Side-chain swaps in a minibinder against an FeS cluster biogenesis domain-containing protein

The target is an FeS cluster biogenesis domain-containing protein.

Target sequence: MYVTFTDAAYEKIMNTIPEETRYIKLFYDTDGCGCVVSGVINLVALCEKEERDVDIESNKFHVIADRTKLVFMDDQLTVDWHESGKFQLKSPSQFYNPNMKLHVRV

Starting binder sequence: SEFERFRRRNGFHRFPERESEEIFRRLKRAFELAGEEVSDEEILEIISRLVREAGNVSFREFLFRIVEYLEQ

Folding the sequences together gives this model.
């Protein structure tokens, strides 16, 4: 499993996250939909890993995710920053989140 | 293949072959990334049990059943 950040996404994240940030988490978020099966993936900047978090290979960041939510994710993910001012998460086969948020929990 | 025989026996015919293979691969990947050594047979047994319990559900709903199992 591999997460690619484009140069645009990398620069935007670096300009947003605090210096003490250690991890970028792919977080399966259900808060907006009220249904677990309809959750979306957002980014969370963190200092600490949780028990369920596992390392995901990436080109730019130390990426983590909850191991129990990996079944929702493809092997190859791309994080991009769209010129409209939104992060996007996609794979070769599907578009996971066209308006992905970055939450700072440092 | 072992996975194909399993799929036929356990009602994976409800999902297209690509989705069935993806379920197995994603579950195996989750165990590997967690550092757990789980055989293909053990993964197939977990899927077999969940298929029997879930009944006739969508692919997305079945992934949620897998998540519930892994959280226990």
């Amino acid at each position: 499993m591999y997460v690619t950040f484009t140069d645009a996404a990398y620069e935007k994240i670096m300009n947003t996250i605090p210096e003490e940030t250690r991890y970028i988490k792919l977080f399966y978020d259900t808060d907006g939909c009220g249904c677990v099966v309809s959750g979306v993936i957002n980014l969370v900047a963190l200092c600490e890993k949780e028990e369920r978090d596992v390392d995901i290979e990436s080109n730019k960041f130390h990426v983590i995710a909850d191991r129990t939510k990996l079944v929702f994710m493809d092997d190859q993910l791309t994080v991009d920053w769209h010129e409209s001012g939104k992060f996007q998460l996609k794979s070769p086969s599907q578009f996971y989140n066209p308006n992905m948020k970055l939450h700072v929990r440092v | 293949s072992e996975f194909e025989r399993f799929r036929r026996r356990n009602g994976f015919h409800r999902f297209p072959e690509r989705e069935s293979e993806e379920i197995f691969r994603r579950l195996k990947r989750a165990f590997e990334l967690a550092g757990e050594e789980v055989s293909d047979e053990e993964i197939l047994e977990i899927i077999s049990r969940l298929v029997r319990e879930a009944g006739n559900v969508s692919f997305r709903e079945f992934l949620f059943r897998i998540v519930e199992y892994l959280e226990q």

All structures and effects on binding described here come from computation, not from measurement.

The first step applies A30→Y + E71→N to the starting design, and the predicted interface is likely worse than that of this baseline. In binder helix 2, A30 rests against target L70, whereas the tyrosine lies on target R67 and T68, and binder L33 also loses target L70. In helix 4, N71 trades the glutamate's salt bridge with target K69 for hydrogen bonds to target R52 and T68. Poorer packing around target L70 may be the cost, though the swaps are not tested separately.

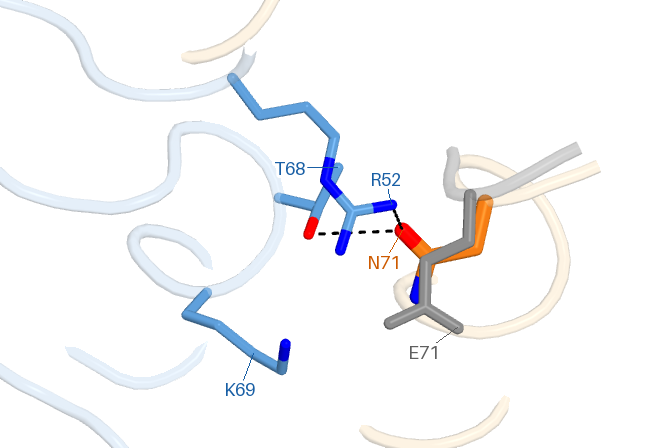
Binder E71→N near target R52, T68 and K69, with the old side chain gray, the new one orange and target residues blue. Dashes in these pictures mark polar contacts in a single prediction; some don't hold up in repeat predictions, and the text doesn't count them.

R60→M + F64→H probably improves predicted binding. In helix 4, R60 hydrogen-bonds to target Y28 and the backbone of target V37, while the methionine instead lies against target F72. Position 64 moves from target V36 and V37 to V37 and F72, and binder E61 gains contact with target V37. Both new side chains reach the target's F72, suggesting that covering this nonpolar ring outweighs the arginine's hydrogen bonds. Both swaps enter the baseline.

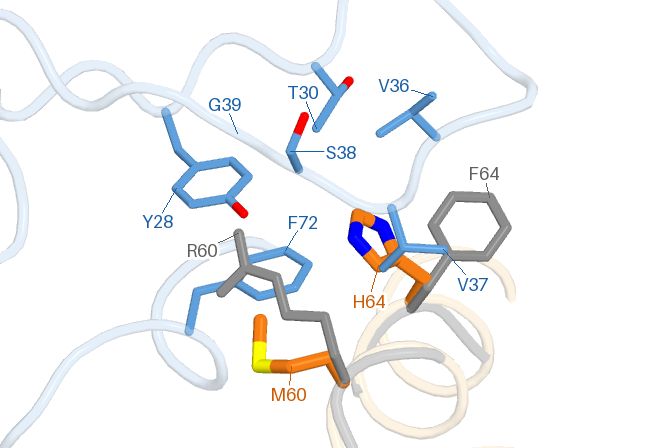
Binder R60→M + F64→H with target Y28, V36, V37 and F72.

In the model, R26→K + V67→Y appears to compromise binding severely. In helix 2, R26 forms a salt bridge with target D74 and hydrogen-bonds to the backbone of target V71, while V67 in helix 4 nestles among target T68, K69 and F72. The variant cannot be placed reliably, so its contacts are unknown. Lysine may fail to reproduce arginine's bonding geometry, or tyrosine may be too large for the valine's site.

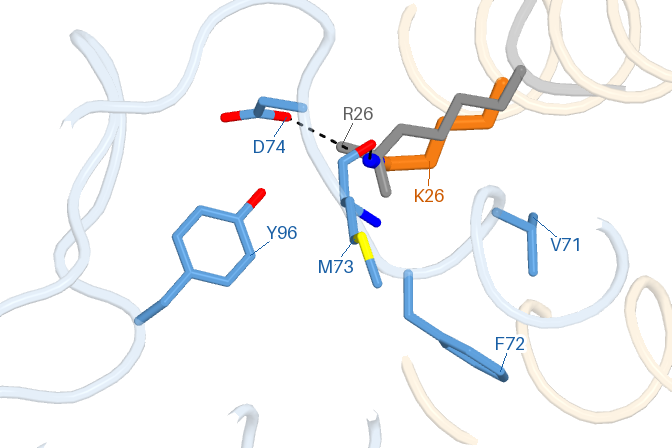
Binder R26→K with target V71, M73 and D74.

The computed consequence of L33→F + I66→H is greatly weakened binding. Binder L33 in helix 2 touches target M1 and L70, and I66 in helix 4 touches target V71. No dependable arrangement emerges for the variant. A rigid phenyl ring or a polar imidazole could each fit poorly where an aliphatic side chain meets nonpolar surface.

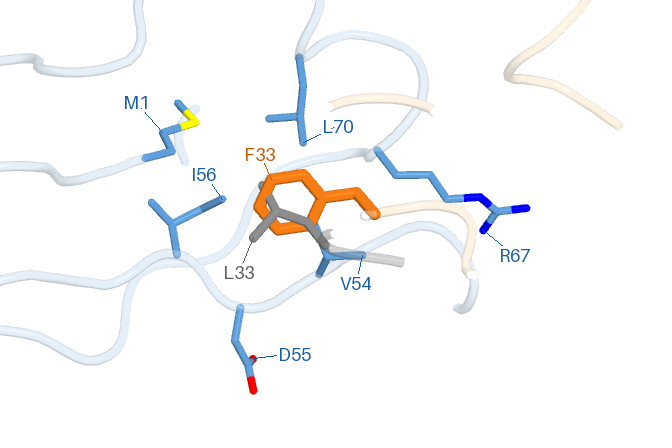
Binder L33→F with target M1, V54 and L70.

For the R29→K + E61→F variant, modelled binding probably deteriorates sharply. R29 in helix 2 hydrogen-bonds to the backbone of target L70, M73 and D74 and pairs with target D75, while E61 in helix 4 leans on target V37. The new complex is too uncertain to interpret. Lysine keeps the charge but lacks the guanidinium group's spread of hydrogen-bond donors, a plausible loss, although the phenylalanine may also contribute.

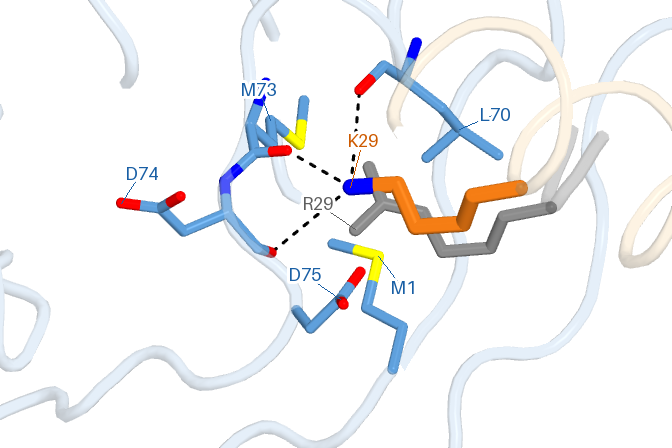
Binder R29→K with target L70, M73, D74 and D75.

With A34→Q + H64→Y, the predicted interface is likely far worse than that of the baseline. A34 in helix 2 only grazes target V54 and R67, whereas glutamine hydrogen-bonds to that arginine. The tyrosine gives up the histidine's packing against target V37 and F72, merely brushing target G34 and F72, and binder A30 loses target L70. The added hydrogen bond seems not to repay the lost packing.

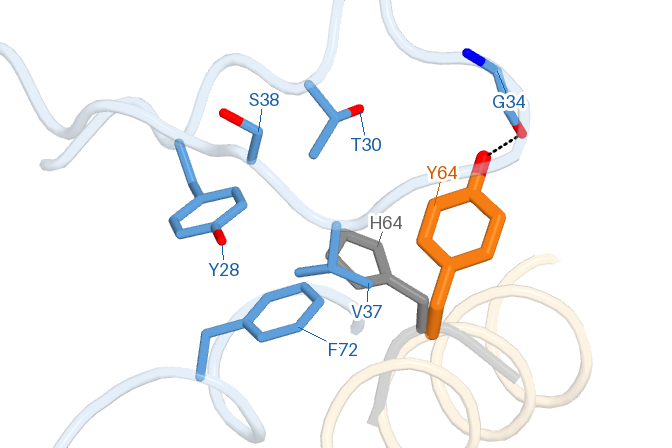
Binder H64→Y with target G34, V37 and F72.

E22→K + A34→G probably improves computed binding. E22 in helix 2 puts a negative charge near target D74, and the lysine removes it without forming a lasting contact. Glycine, like alanine, only skims target V54 and R67. Binder R26 regains a hydrogen bond to the backbone of target M73, while binder A30 and L33 lose target L70 and M1, respectively. Relief of charge repulsion is a reasonable explanation, though the glycine's share is unknown. Both swaps are carried forward.

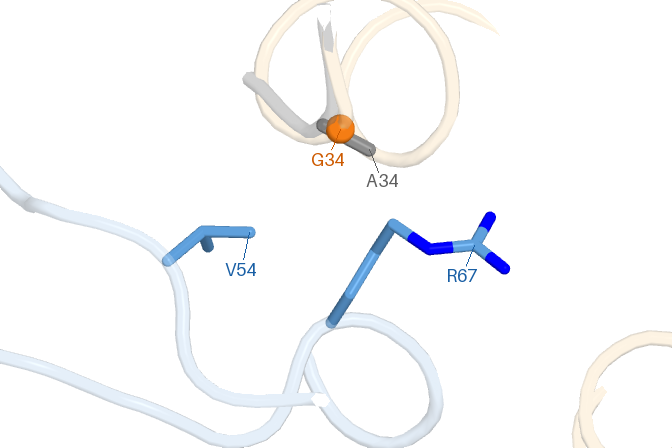
Binder A34→G with target V54 and R67.

By prediction, G34→W + V67→W appears to compromise binding heavily. Binder W34 spreads over target R52, V54 and R67, and W67 meets target T68, K69 and F72 as the valine does. However, binder M60 loses target F72, and binder E71 loses its packing against target R52 and its salt bridge with target K69. The bulky indoles may prop the surfaces apart.

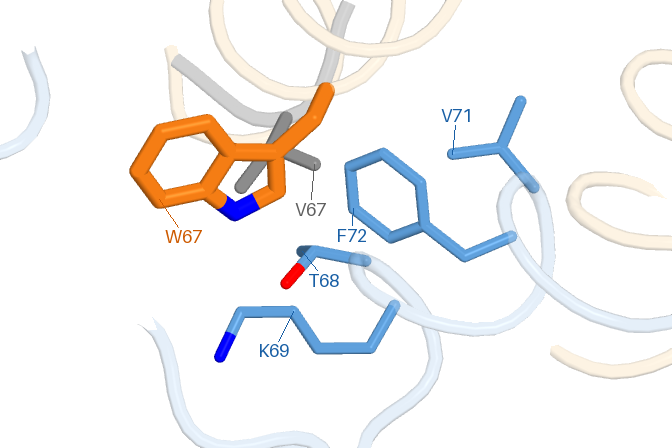
Binder V67→W with target T68, K69, V71 and F72.

The expected consequence of L70→A + E71→D is much weaker binding. Near the end of helix 4, alanine loses the leucine's contact with target T68, and aspartate keeps a salt bridge with target R52 but no longer reaches target T68 or K69. Binder M60 and H64 leave target F72 and gain target V37 and V36, respectively. Binder L63 loses target V71, although A30 recovers target L70. Shortening both side chains may let the helix settle in a less favorable position.

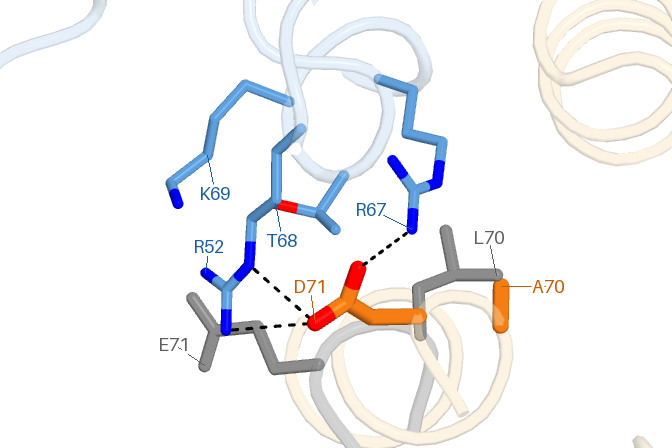
Binder L70→A + E71→D with target R52, T68 and K69.

For the I66→M + V67→S variant, predicted binding probably improves. In helix 4, methionine keeps the isoleucine's contact with target V71. Serine gives up the valine's packing against target T68 and K69, but stays on target F72 and hydrogen-bonds to the backbone of target T68. Binder L63 and E71 no longer lie against target V71 and R52, respectively. A small hydroxyl group may suit this close approach to the target backbone, though the methionine could share the credit. Both swaps join the baseline.

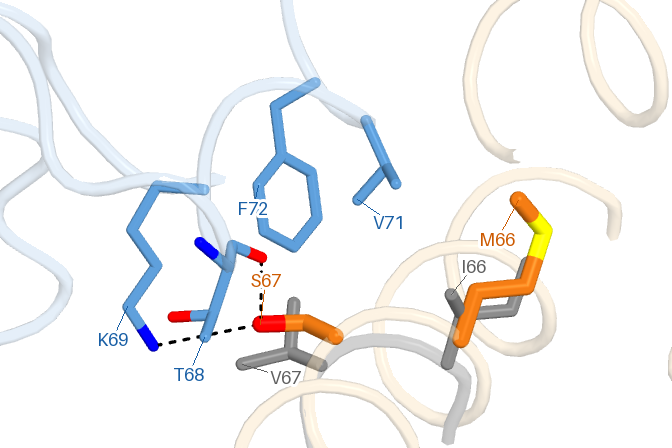
Binder I66→M + V67→S with target T68, K69, V71 and F72.

With P16→V + N56→R, the modelled interface is likely on a par with that of the baseline. Both positions lie in binder loops and make no persistent target contact before or after, which may explain the tolerance. Neither swap is kept.

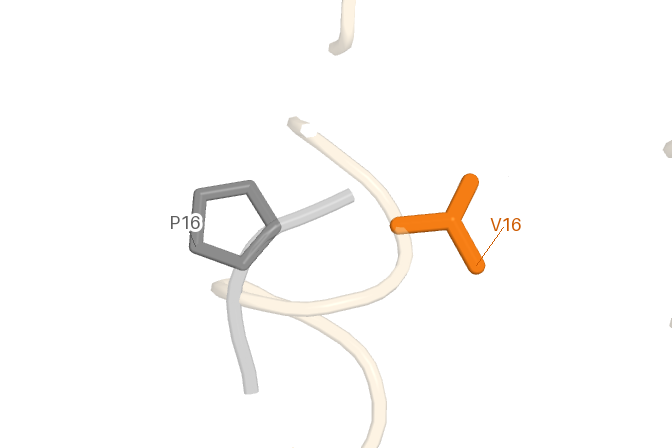
Binder P16→V, with the old binder laid onto the new pose and no target residue near enough to draw.

E21→R + E71→A probably makes little difference to predicted binding. Position 21 in helix 2 has no stable target partner with either charge. Binder A71 loses the salt bridge with target K69, but still touches target T68 and hydrogen-bonds to target R52 through its own backbone. That salt bridge therefore seems dispensable. The baseline is unchanged.

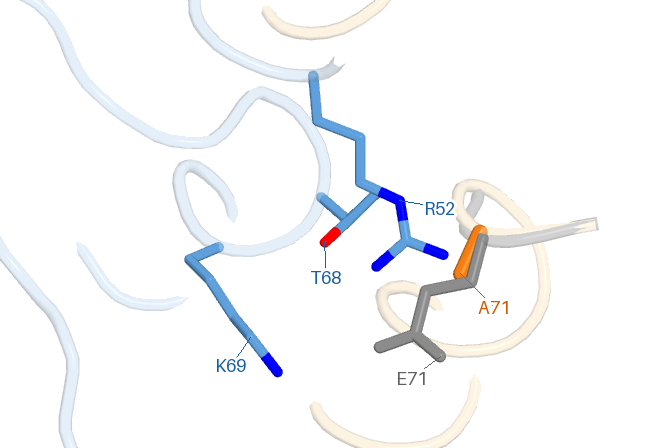
Binder E71→A with target R52, T68 and K69.

In the calculation, R29→A + A30→K appears to compromise binding badly. Alanine cannot supply the arginine's bonds to the target backbone or to target D75, and lysine puts a long, positive side chain where binder A30 lightly meets target R67 and L70. The variant has no trustworthy placement. Losing the arginine's network, crowding and repulsion from target R67 are all possible causes.

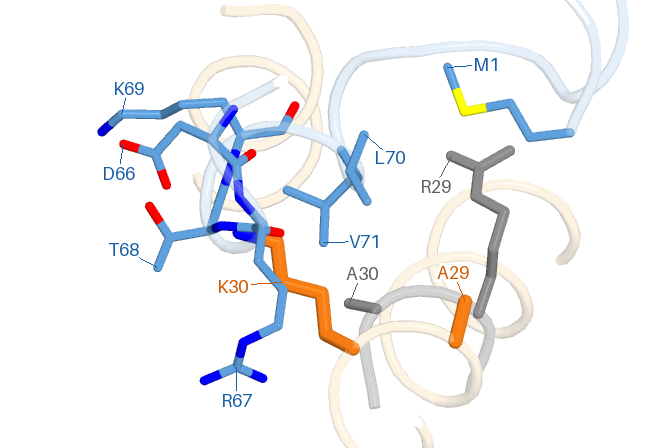
Binder R29→A + A30→K, laid onto the earlier design's pose, with target M1, R67 and L70.

The predicted consequence of E2→V + R9→I is roughly preserved binding. Both swaps replace charged residues in helix 1 with nonpolar ones, and neither position steadily engages the target in either form. They are not carried forward.

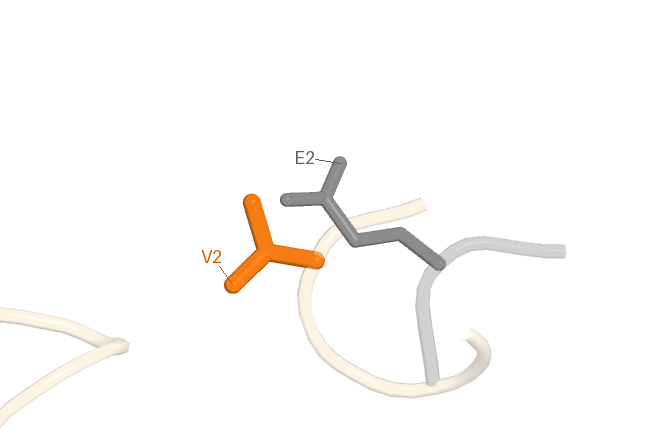
Binder E2→V, with no target residue near enough to draw.

For the L33→E + L63→I variant, computed binding probably deteriorates greatly. Binder L33 sits on target V54 and L70, and L63 in helix 4 on target F72. The variant's contacts cannot be assigned with confidence. Burying a carboxylate against nonpolar residues would be costly, and the β-branched isoleucine may also fit the aromatic ring less well.

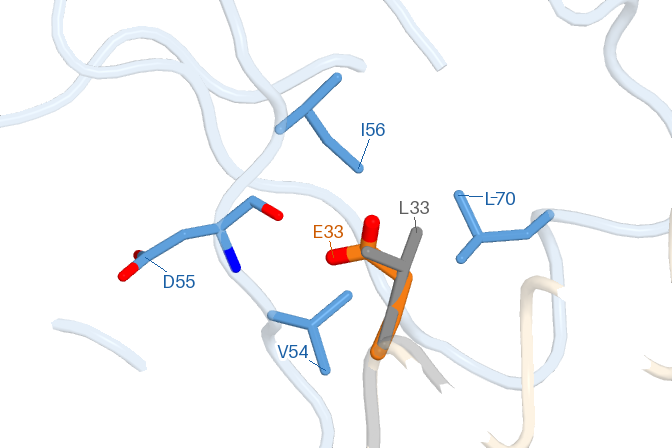
Binder L33→E, laid onto the earlier design's pose, with target V54, D55, I56 and L70.

With R65→Y + E71→A, the predicted interface is likely about equal to that of the baseline. Position 65 in helix 4 holds no sustained target contact as either residue. Binder A71 again keeps target T68 and exchanges the salt bridge with target K69 for a bond from its backbone to target R52, further suggesting that the charge is optional. Neither swap is retained.

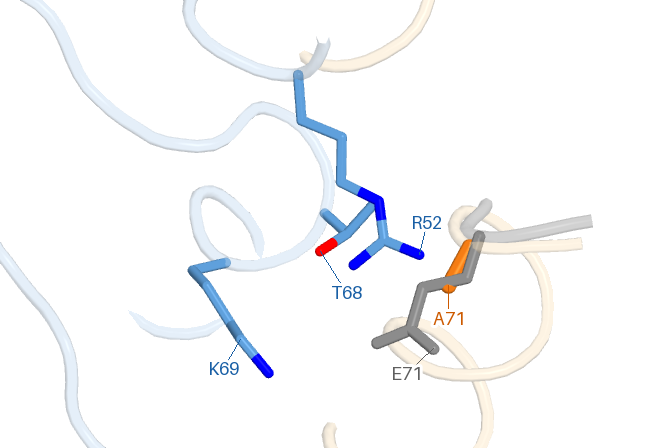
Binder E71→A beside target R52, T68 and K69.

The best design overall carries E22→K + A34→G + R60→M + F64→H + I66→M + V67→S. It is predicted to bind far better than the starting design, and its interface is modelled with confidence.

Final binder sequence: SEFERFRRRNGFHRFPERESEKIFRRLKRAFELGGEEVSDEEILEIISRLVREAGNVSFMEFLHRMSEYLEQ

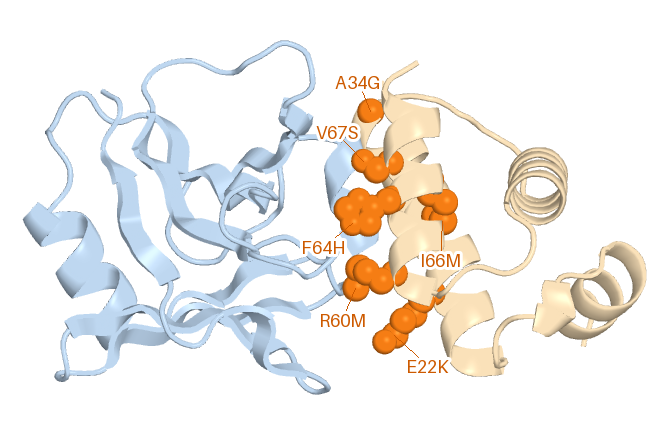
The whole final complex, with the target pale blue, the binder pale orange and side chains that differ from the start as orange spheres.

The predictions favor an interface carried by binder helices 2 and 4, although the paired swaps leave each position's preference an inference. In helix 2, they favor arginines at 26 and 29, which bond to the target backbone and, with binder R25, complement target D74 and D75. They also favor no negative charge at 22, leucine at 33 against target V54 and L70, and small residues at 30 and 34.

In helix 4, the predictions favor M60, L63 and H64 around target F72, methionine at 66 against target V71, a small hydrogen-bonding residue at 67, and leucine at 70 against target T68. Binder position 71 tolerates alanine, and the tested positions outside the interface seem to matter little. The changes predicted to be best avoided are replacing binder R26 or R29, placing bulky side chains at 30, 34 or 67, putting a carboxylate or aromatic ring at 33, and shortening 70 and 71 together.